Biochemist: The target is an ArsR family transcriptional regulator from Actinomycetes.

Target sequence: MYRHAGLLTEAGVLEVADERRVHGAVERHYRLRRERAVIDDEGAAGMSLADHRRGFAAALAALHAGFTAYLARPGAEPATDPAGYRQGTVWLNQAEIADLAAVLHRVFAAGTEHRGTAGRRPYLLSPIFFPVEDPVD

Starting minibinder: RPLEVLEEGDNYSVFRVEDEDGEDIYLHAFFLDPDDTDEEIFARMADAAPDADEILAVQTREDGGRLFVPLPVSRRYRRR

Modelled complex:
């Protein structure tokens, strides 16, 4: 039995979906329980800064691969699709940060409910924000 | 007939599993350990086949706990 499959099954991220006898052998089919792969507040609070660095590196790698695959599609037209990756510094107070979070939550909630509906196409949305130092004179 | 673990290295696995609708999908799992550098993580994930339906980062925290983090994929665009 493969070590990694055991880890995911023990965590509940994979589960046995079906089991049957085929030619005298037992055959197991597994299902992904993606909703059980989440970071809650306790998990996030347990992360060191180095844990955050590795997690962010993995997120950036996945984002880079996704955009690279998009650009390789024959019909990709970033200016008109559109596709965007603008970065910039904005000065926000705490109330403005809360407003930003609320808008993002609303967009993700509504967008997830629209899965597979006609007239919509999937977009990768990866909001990234964190404080930076002010420039010095 | 179906091989559920299609590939397994020390810190990378590819599985064929069912989604909630019973359709076979490809899951790529990347296992991140406390000693991994950013360069190693990028190299591993840059070499991942773009055929993933789901990507999962499995991180072992410095305190020994594990996190299972779904990451974005691009493969679904090609299936259409």

Every structure and binding outcome here is a computed prediction, not a measurement.

Would a variant with P2E and F31R bind better or worse than the starting design, our reference?

Structural biologist: Worse, by prediction. The binder's Pro2 rests against target Glu27, and its Phe31 against target His4 and Leu7, whereas both replacements only graze the target. Arginine may be a poor substitute for an aromatic ring beside leucine, but either swap could be responsible.

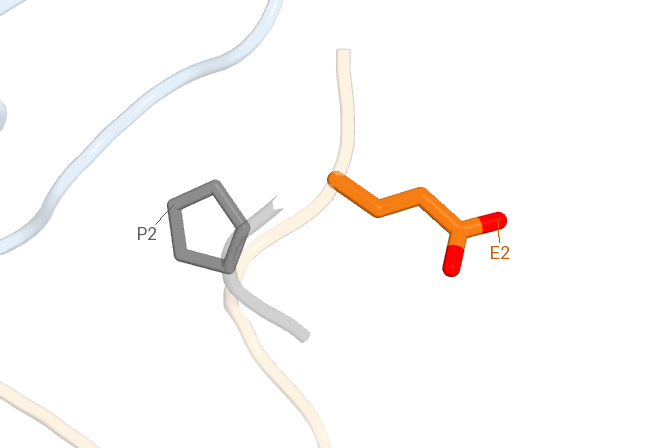
P2E, with the old binder overlaid on the new pose, the old side chain gray and the new orange; target residues, otherwise blue, are too distant to appear. These views use one predicted model apiece and draw its polar contacts as dashes; only those that persist from model to model count as bonds in the text.

Biochemist: Imagine the reference with only E54Y and R61K changed. How would its affinity compare?

Structural biologist: Predicted affinity is comparable, so the reference stays. Binder Tyr54 still lies against target Leu32 and Arg34, without glutamate's salt bridge. Binder Lys61 preserves arginine's positive charge and its hydrogen bond to the target's Gly43 backbone.

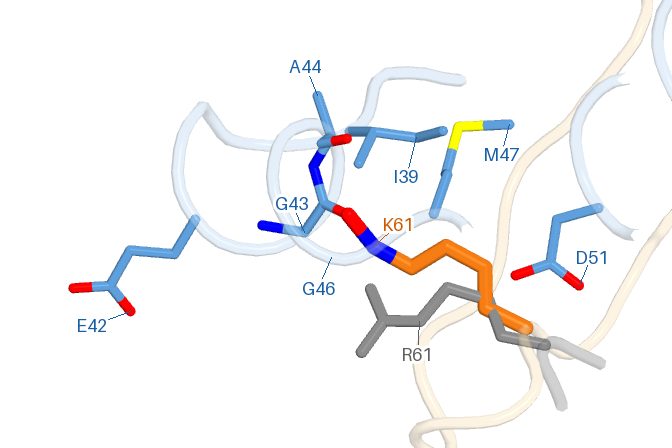
R61K near target Gly43, Met47 and Asp51.

Biochemist: Is Y77E an upgrade for binding?

Structural biologist: No, it's modelled as a sideways move. This binder loop position loses contact with target Arg73, which suggests that contact is dispensable.

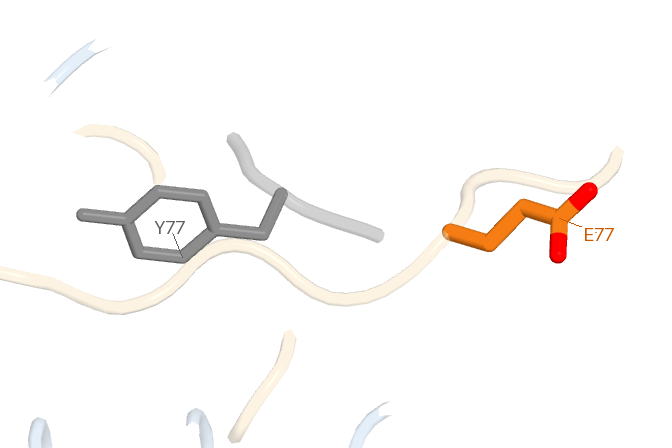
Y77E in overlaid poses, with no target residue close enough to draw.

Biochemist: Claim: I25V makes a better binder. Agree or disagree?

Structural biologist: Disagree; it's predicted to be about equal. In the binder's third strand, valine meets target Leu32 more fully than isoleucine does, but binder Glu18 loses contacts with target Tyr30 and Arg31. Those changes may cancel.

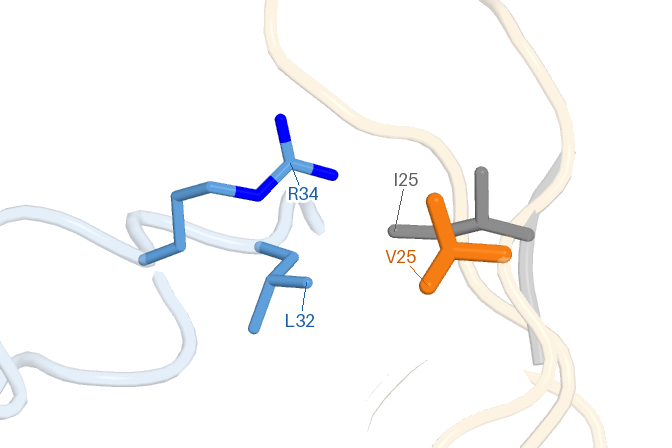
I25V beside target Leu32 and Arg34.

Biochemist: Should E4W with Q59L count as a gain of binding?

Structural biologist: Yes, it gains predicted binding and becomes the reference. The binder's loop residue Glu4 has no stable partner, whereas Trp4 lies along the target strand from Glu27 to Tyr30 and hydrogen-bonds to His29. In the binder's fourth strand, Leu59 trades glutamine's hydrogen bonds to target Asp51 and Arg54 for packing against Arg54. Tryptophan's broad ring is a plausible cause, though this step doesn't isolate it.

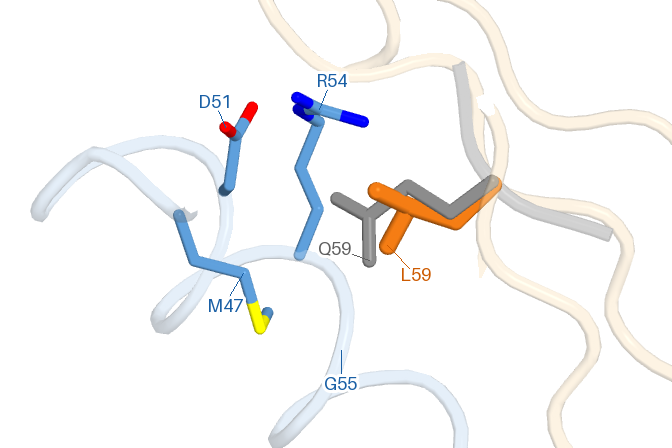
Q59L among target Met47, Asp51, Arg54 and Gly55.

Biochemist: True or false: F15L with E62N would cost some binding.

Structural biologist: False; predicted binding holds, and the reference stands. In the binder's second strand, Phe15 reaches target His4, Ala5, Leu8 and Leu14, while the smaller leucine keeps only Ala5. Binder position 62 has no lasting contact either way. The contacts don't explain this tolerance.

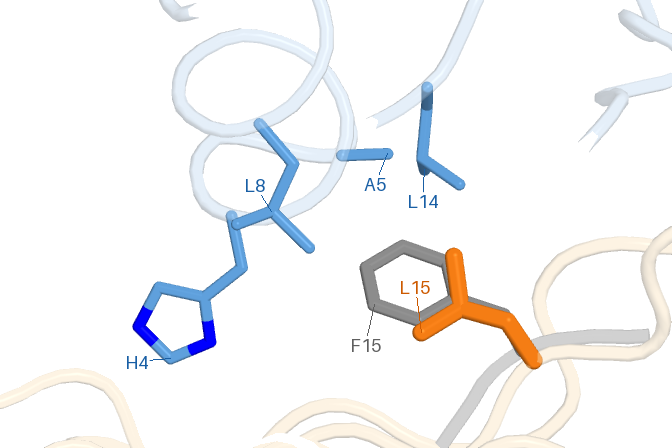
F15L with target His4, Ala5, Leu8 and Leu14.

Biochemist: Would L3S bind better or worse than the reference?

Structural biologist: Neither; the prediction is about the same. The binder's Leu3 sits in a loop without engaging the target, and serine merely brushes target Glu27.

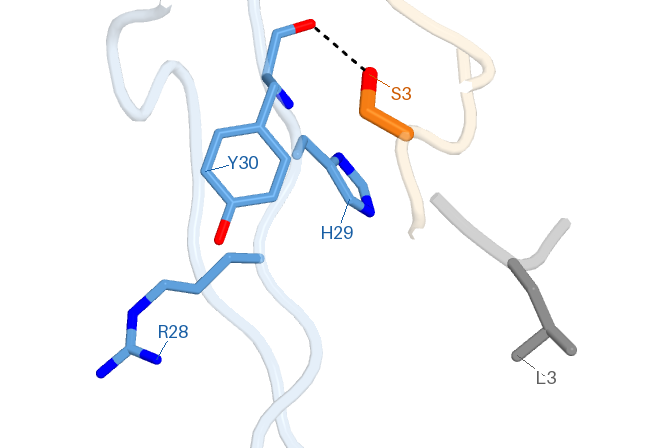
L3S in overlaid poses near target Arg28, His29 and Tyr30.

Biochemist: Suppose only E18Q and L71P differ. What happens to affinity?

Structural biologist: Expected affinity is roughly unchanged. Binder Gln18 loses the salt bridge to target Arg31 but still leans on it, and keeps the backbone hydrogen bonds to target Tyr30 and Leu32. Binder Pro71 gives up leucine's contacts with target Ala58, Ala59 and Ala62, with no evident net cost.

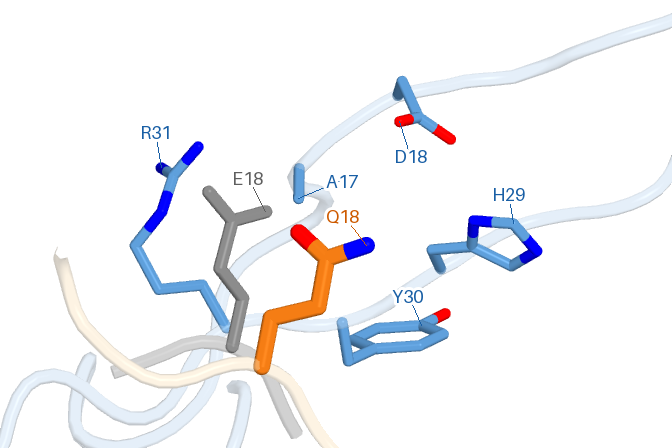
E18Q beside target His29, Tyr30 and Arg31.

Biochemist: Are L27M and D38T together an upgrade?

Structural biologist: No, a sideways move in the predictions. Binder position 27 still touches target Leu32, and position 38, in the binder's helix, still meets target Arg53 and Ala57. The new side chains appear to do the same jobs.

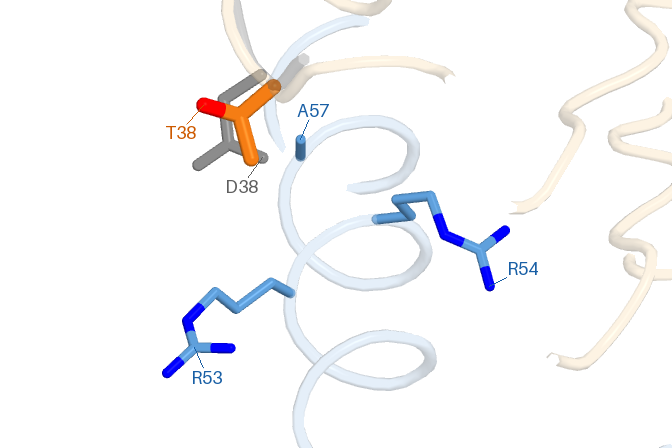
D38T near target Arg53, Arg54 and Ala57.

Biochemist: Claim: T60S with E62I binds better. Do you agree?

Structural biologist: I disagree; it's predicted to bind worse. Binder Thr60's backbone hydrogen bond to target Arg54 disappears with serine, and binder Ile62, replacing an unengaged glutamate, only skims target Leu7. The pose shifts, and binder Trp4 loses its packing against target Arg28 and His29, so the cost may be spread across the interface.

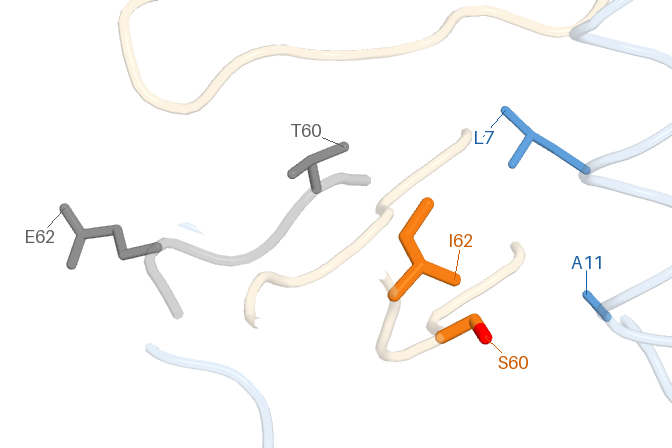
E62I and T60S in overlaid poses, with target Leu7 and Ala11.

Biochemist: Is I41L with E62M a gain-of-binding variant?

Structural biologist: No, it loses predicted binding. From the binder's helix, Ile41 fits against target Arg54, Ala57 and Ala58, but leucine retains only Arg54. Binder position 62 stays unengaged. Isoleucine's branching may suit that shallow alanine surface better, though the methionine could also matter.

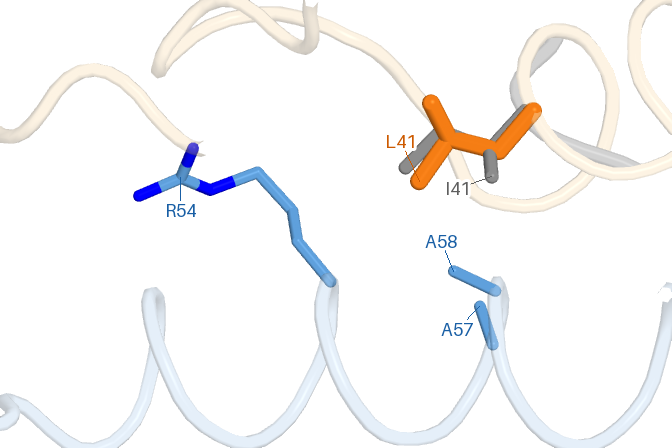
I41L with target Arg54, Ala57 and Ala58.

Biochemist: True or false: E20L with E62R would weaken binding.

Structural biologist: False; modelled binding is retained. The binder's loop residue Glu20 forms salt bridges with target Arg34 and Arg115, which leucine cannot, and binder Arg62 finds no steady partner. Salt bridges compete with hydration, so these may add little.

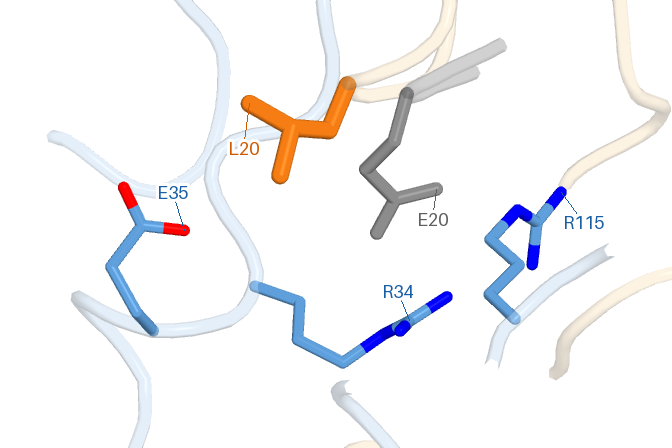
E20L near target Arg34, Glu35 and Arg115.

Biochemist: Would E8Q bind better or worse?

Structural biologist: Neither, according to the prediction. In the binder's first strand, Glu8 touches target His4 and hydrogen-bonds to its backbone. Glutamine lets go, so those interactions seem optional.

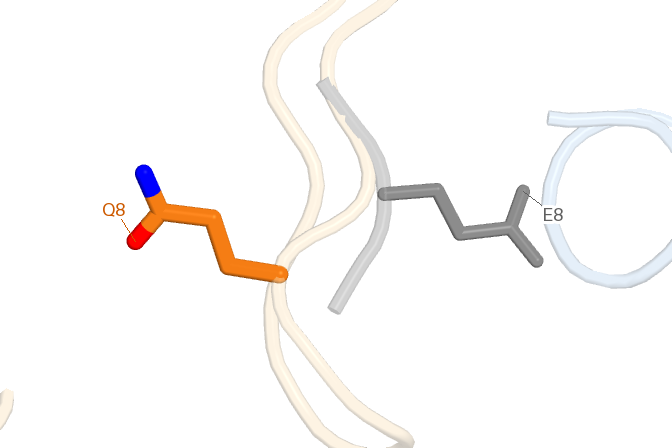
E8Q in overlaid poses, with no target residue in drawing range.

Biochemist: Picture the reference with A57L alone. How does affinity compare?

Structural biologist: Predicted affinity is higher, making this the new reference. In the binder's fourth strand, alanine scarcely reaches target Ala58, while leucine settles against it, probably filling a nonpolar gap. Nearby, binder Leu32 takes over from Leu59 in contacting target Arg54.

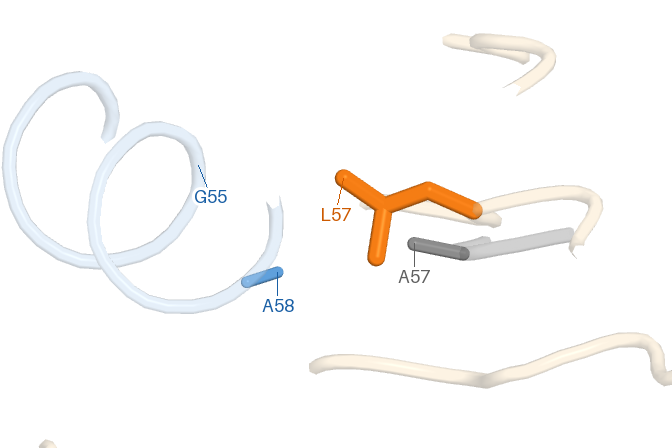
A57L beside target Gly55 and Ala58.

Biochemist: Is E18D with V58Y an upgrade?

Structural biologist: No, it's a predicted downgrade. Binder Asp18 keeps the backbone pairing but loses glutamate's contacts with target His29 and Arg31, including the salt bridge. Binder Tyr58, like valine, hardly meets the target. Since glutamine is tolerated at binder position 18, reach may matter more than charge, although tyrosine's bulk could contribute.

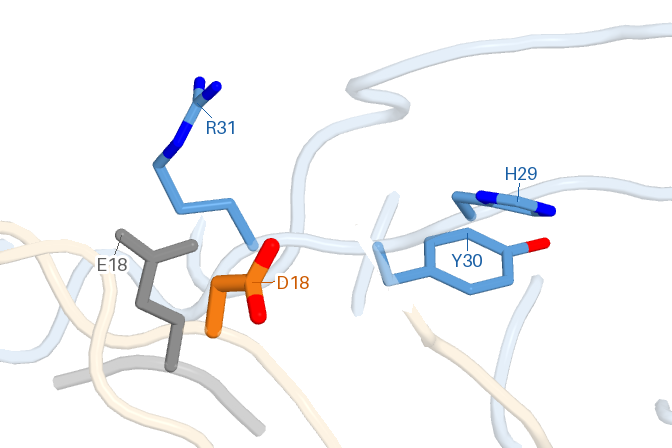
E18D with target His29, Tyr30 and Arg31.

Biochemist: Claim: E8P with L57M beats the reference. Agree or disagree?

Structural biologist: Disagree; computed binding is worse. Binder Pro8 loses glutamate's contacts with target Arg3 and His4, and binder Met57 meets target Gly55 instead of Ala58. E8Q sheds contacts without penalty, so likelier causes are proline disturbing the strand or methionine fitting less well.

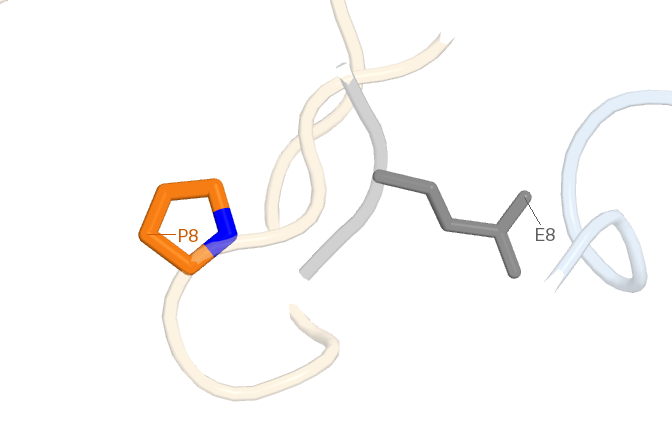
E8P in overlaid poses, with no target residue near enough to show.

Biochemist: Should V17A with P70D be considered a gain of binding?

Structural biologist: Yes, it gains binding in the prediction and becomes the reference. Binder Ala17 keeps valine's contact with target Tyr30 but loses Leu32. In the binder's fifth strand, Pro70 simply touches target Ala37, whereas Asp70 forms a backbone hydrogen bond with it and a salt bridge to target Arg34. Binder Phe68 also gains backbone pairing with target Val38. Aspartate supplies a negative charge and the backbone NH that proline lacks, which may explain the gain, though neither swap appears alone.

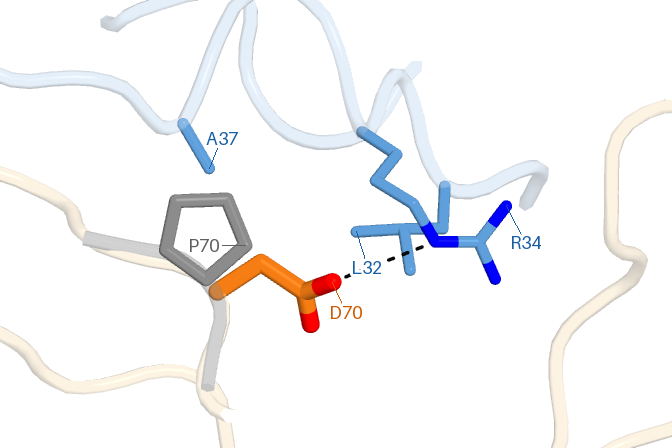
P70D beside target Leu32, Arg34 and Ala37.

Biochemist: Which design comes out best overall?

Structural biologist: The one carrying E4W, V17A, A57L, Q59L and P70D. It is predicted to bind far better than the start, with a confidently modelled interface.

Its sequence is: RPLWVLEEGDNYSVFRAEDEDGEDIYLHAFFLDPDDTDEEIFARMADAAPDADEILLVLTREDGGRLFVDLPVSRRYRRR

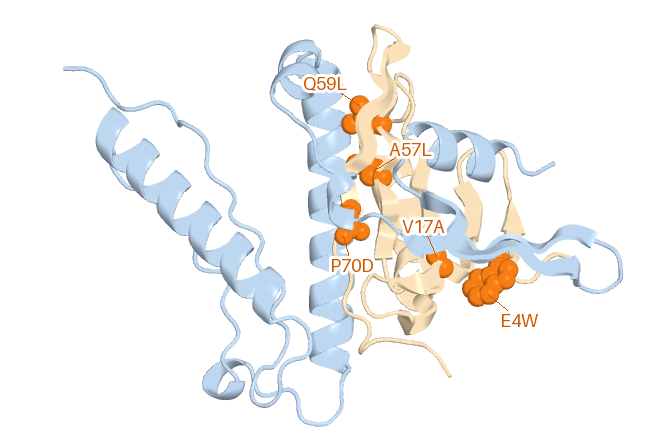
The final complex, with the target pale blue, the binder pale orange and side chains that differ from the start as orange spheres.

Biochemist: So what does this target want from a binder?

Structural biologist: The predictions favor well-fitted nonpolar side chains against the target's alanine-rich helix. Binder Leu57 facing target Ala58 is the clearest case, with binder Ile41, Phe42 and Met45 covering the same helix. Binder Phe15 and Phe68 cover the patch around target Leu8, though leucine is tolerated at 15.

They also favor a large aromatic at binder position 4, along target Glu27 to Tyr30, and an acidic residue capable of backbone pairing at 70, facing target Arg34 and Ala37. Binder position 18 seems to need its backbone pairing plus the reach of glutamate or glutamine. Those lessons come from paired swaps, so they are less certain.

With the same caution, the swaps to avoid in the binder include F31R, I41L, E18D, L57M, proline at position 8, and T60S with E62I. Contacts from binder loop positions 20 and 77 look expendable, while close packing and backbone pairing appear more valuable for predicted binding.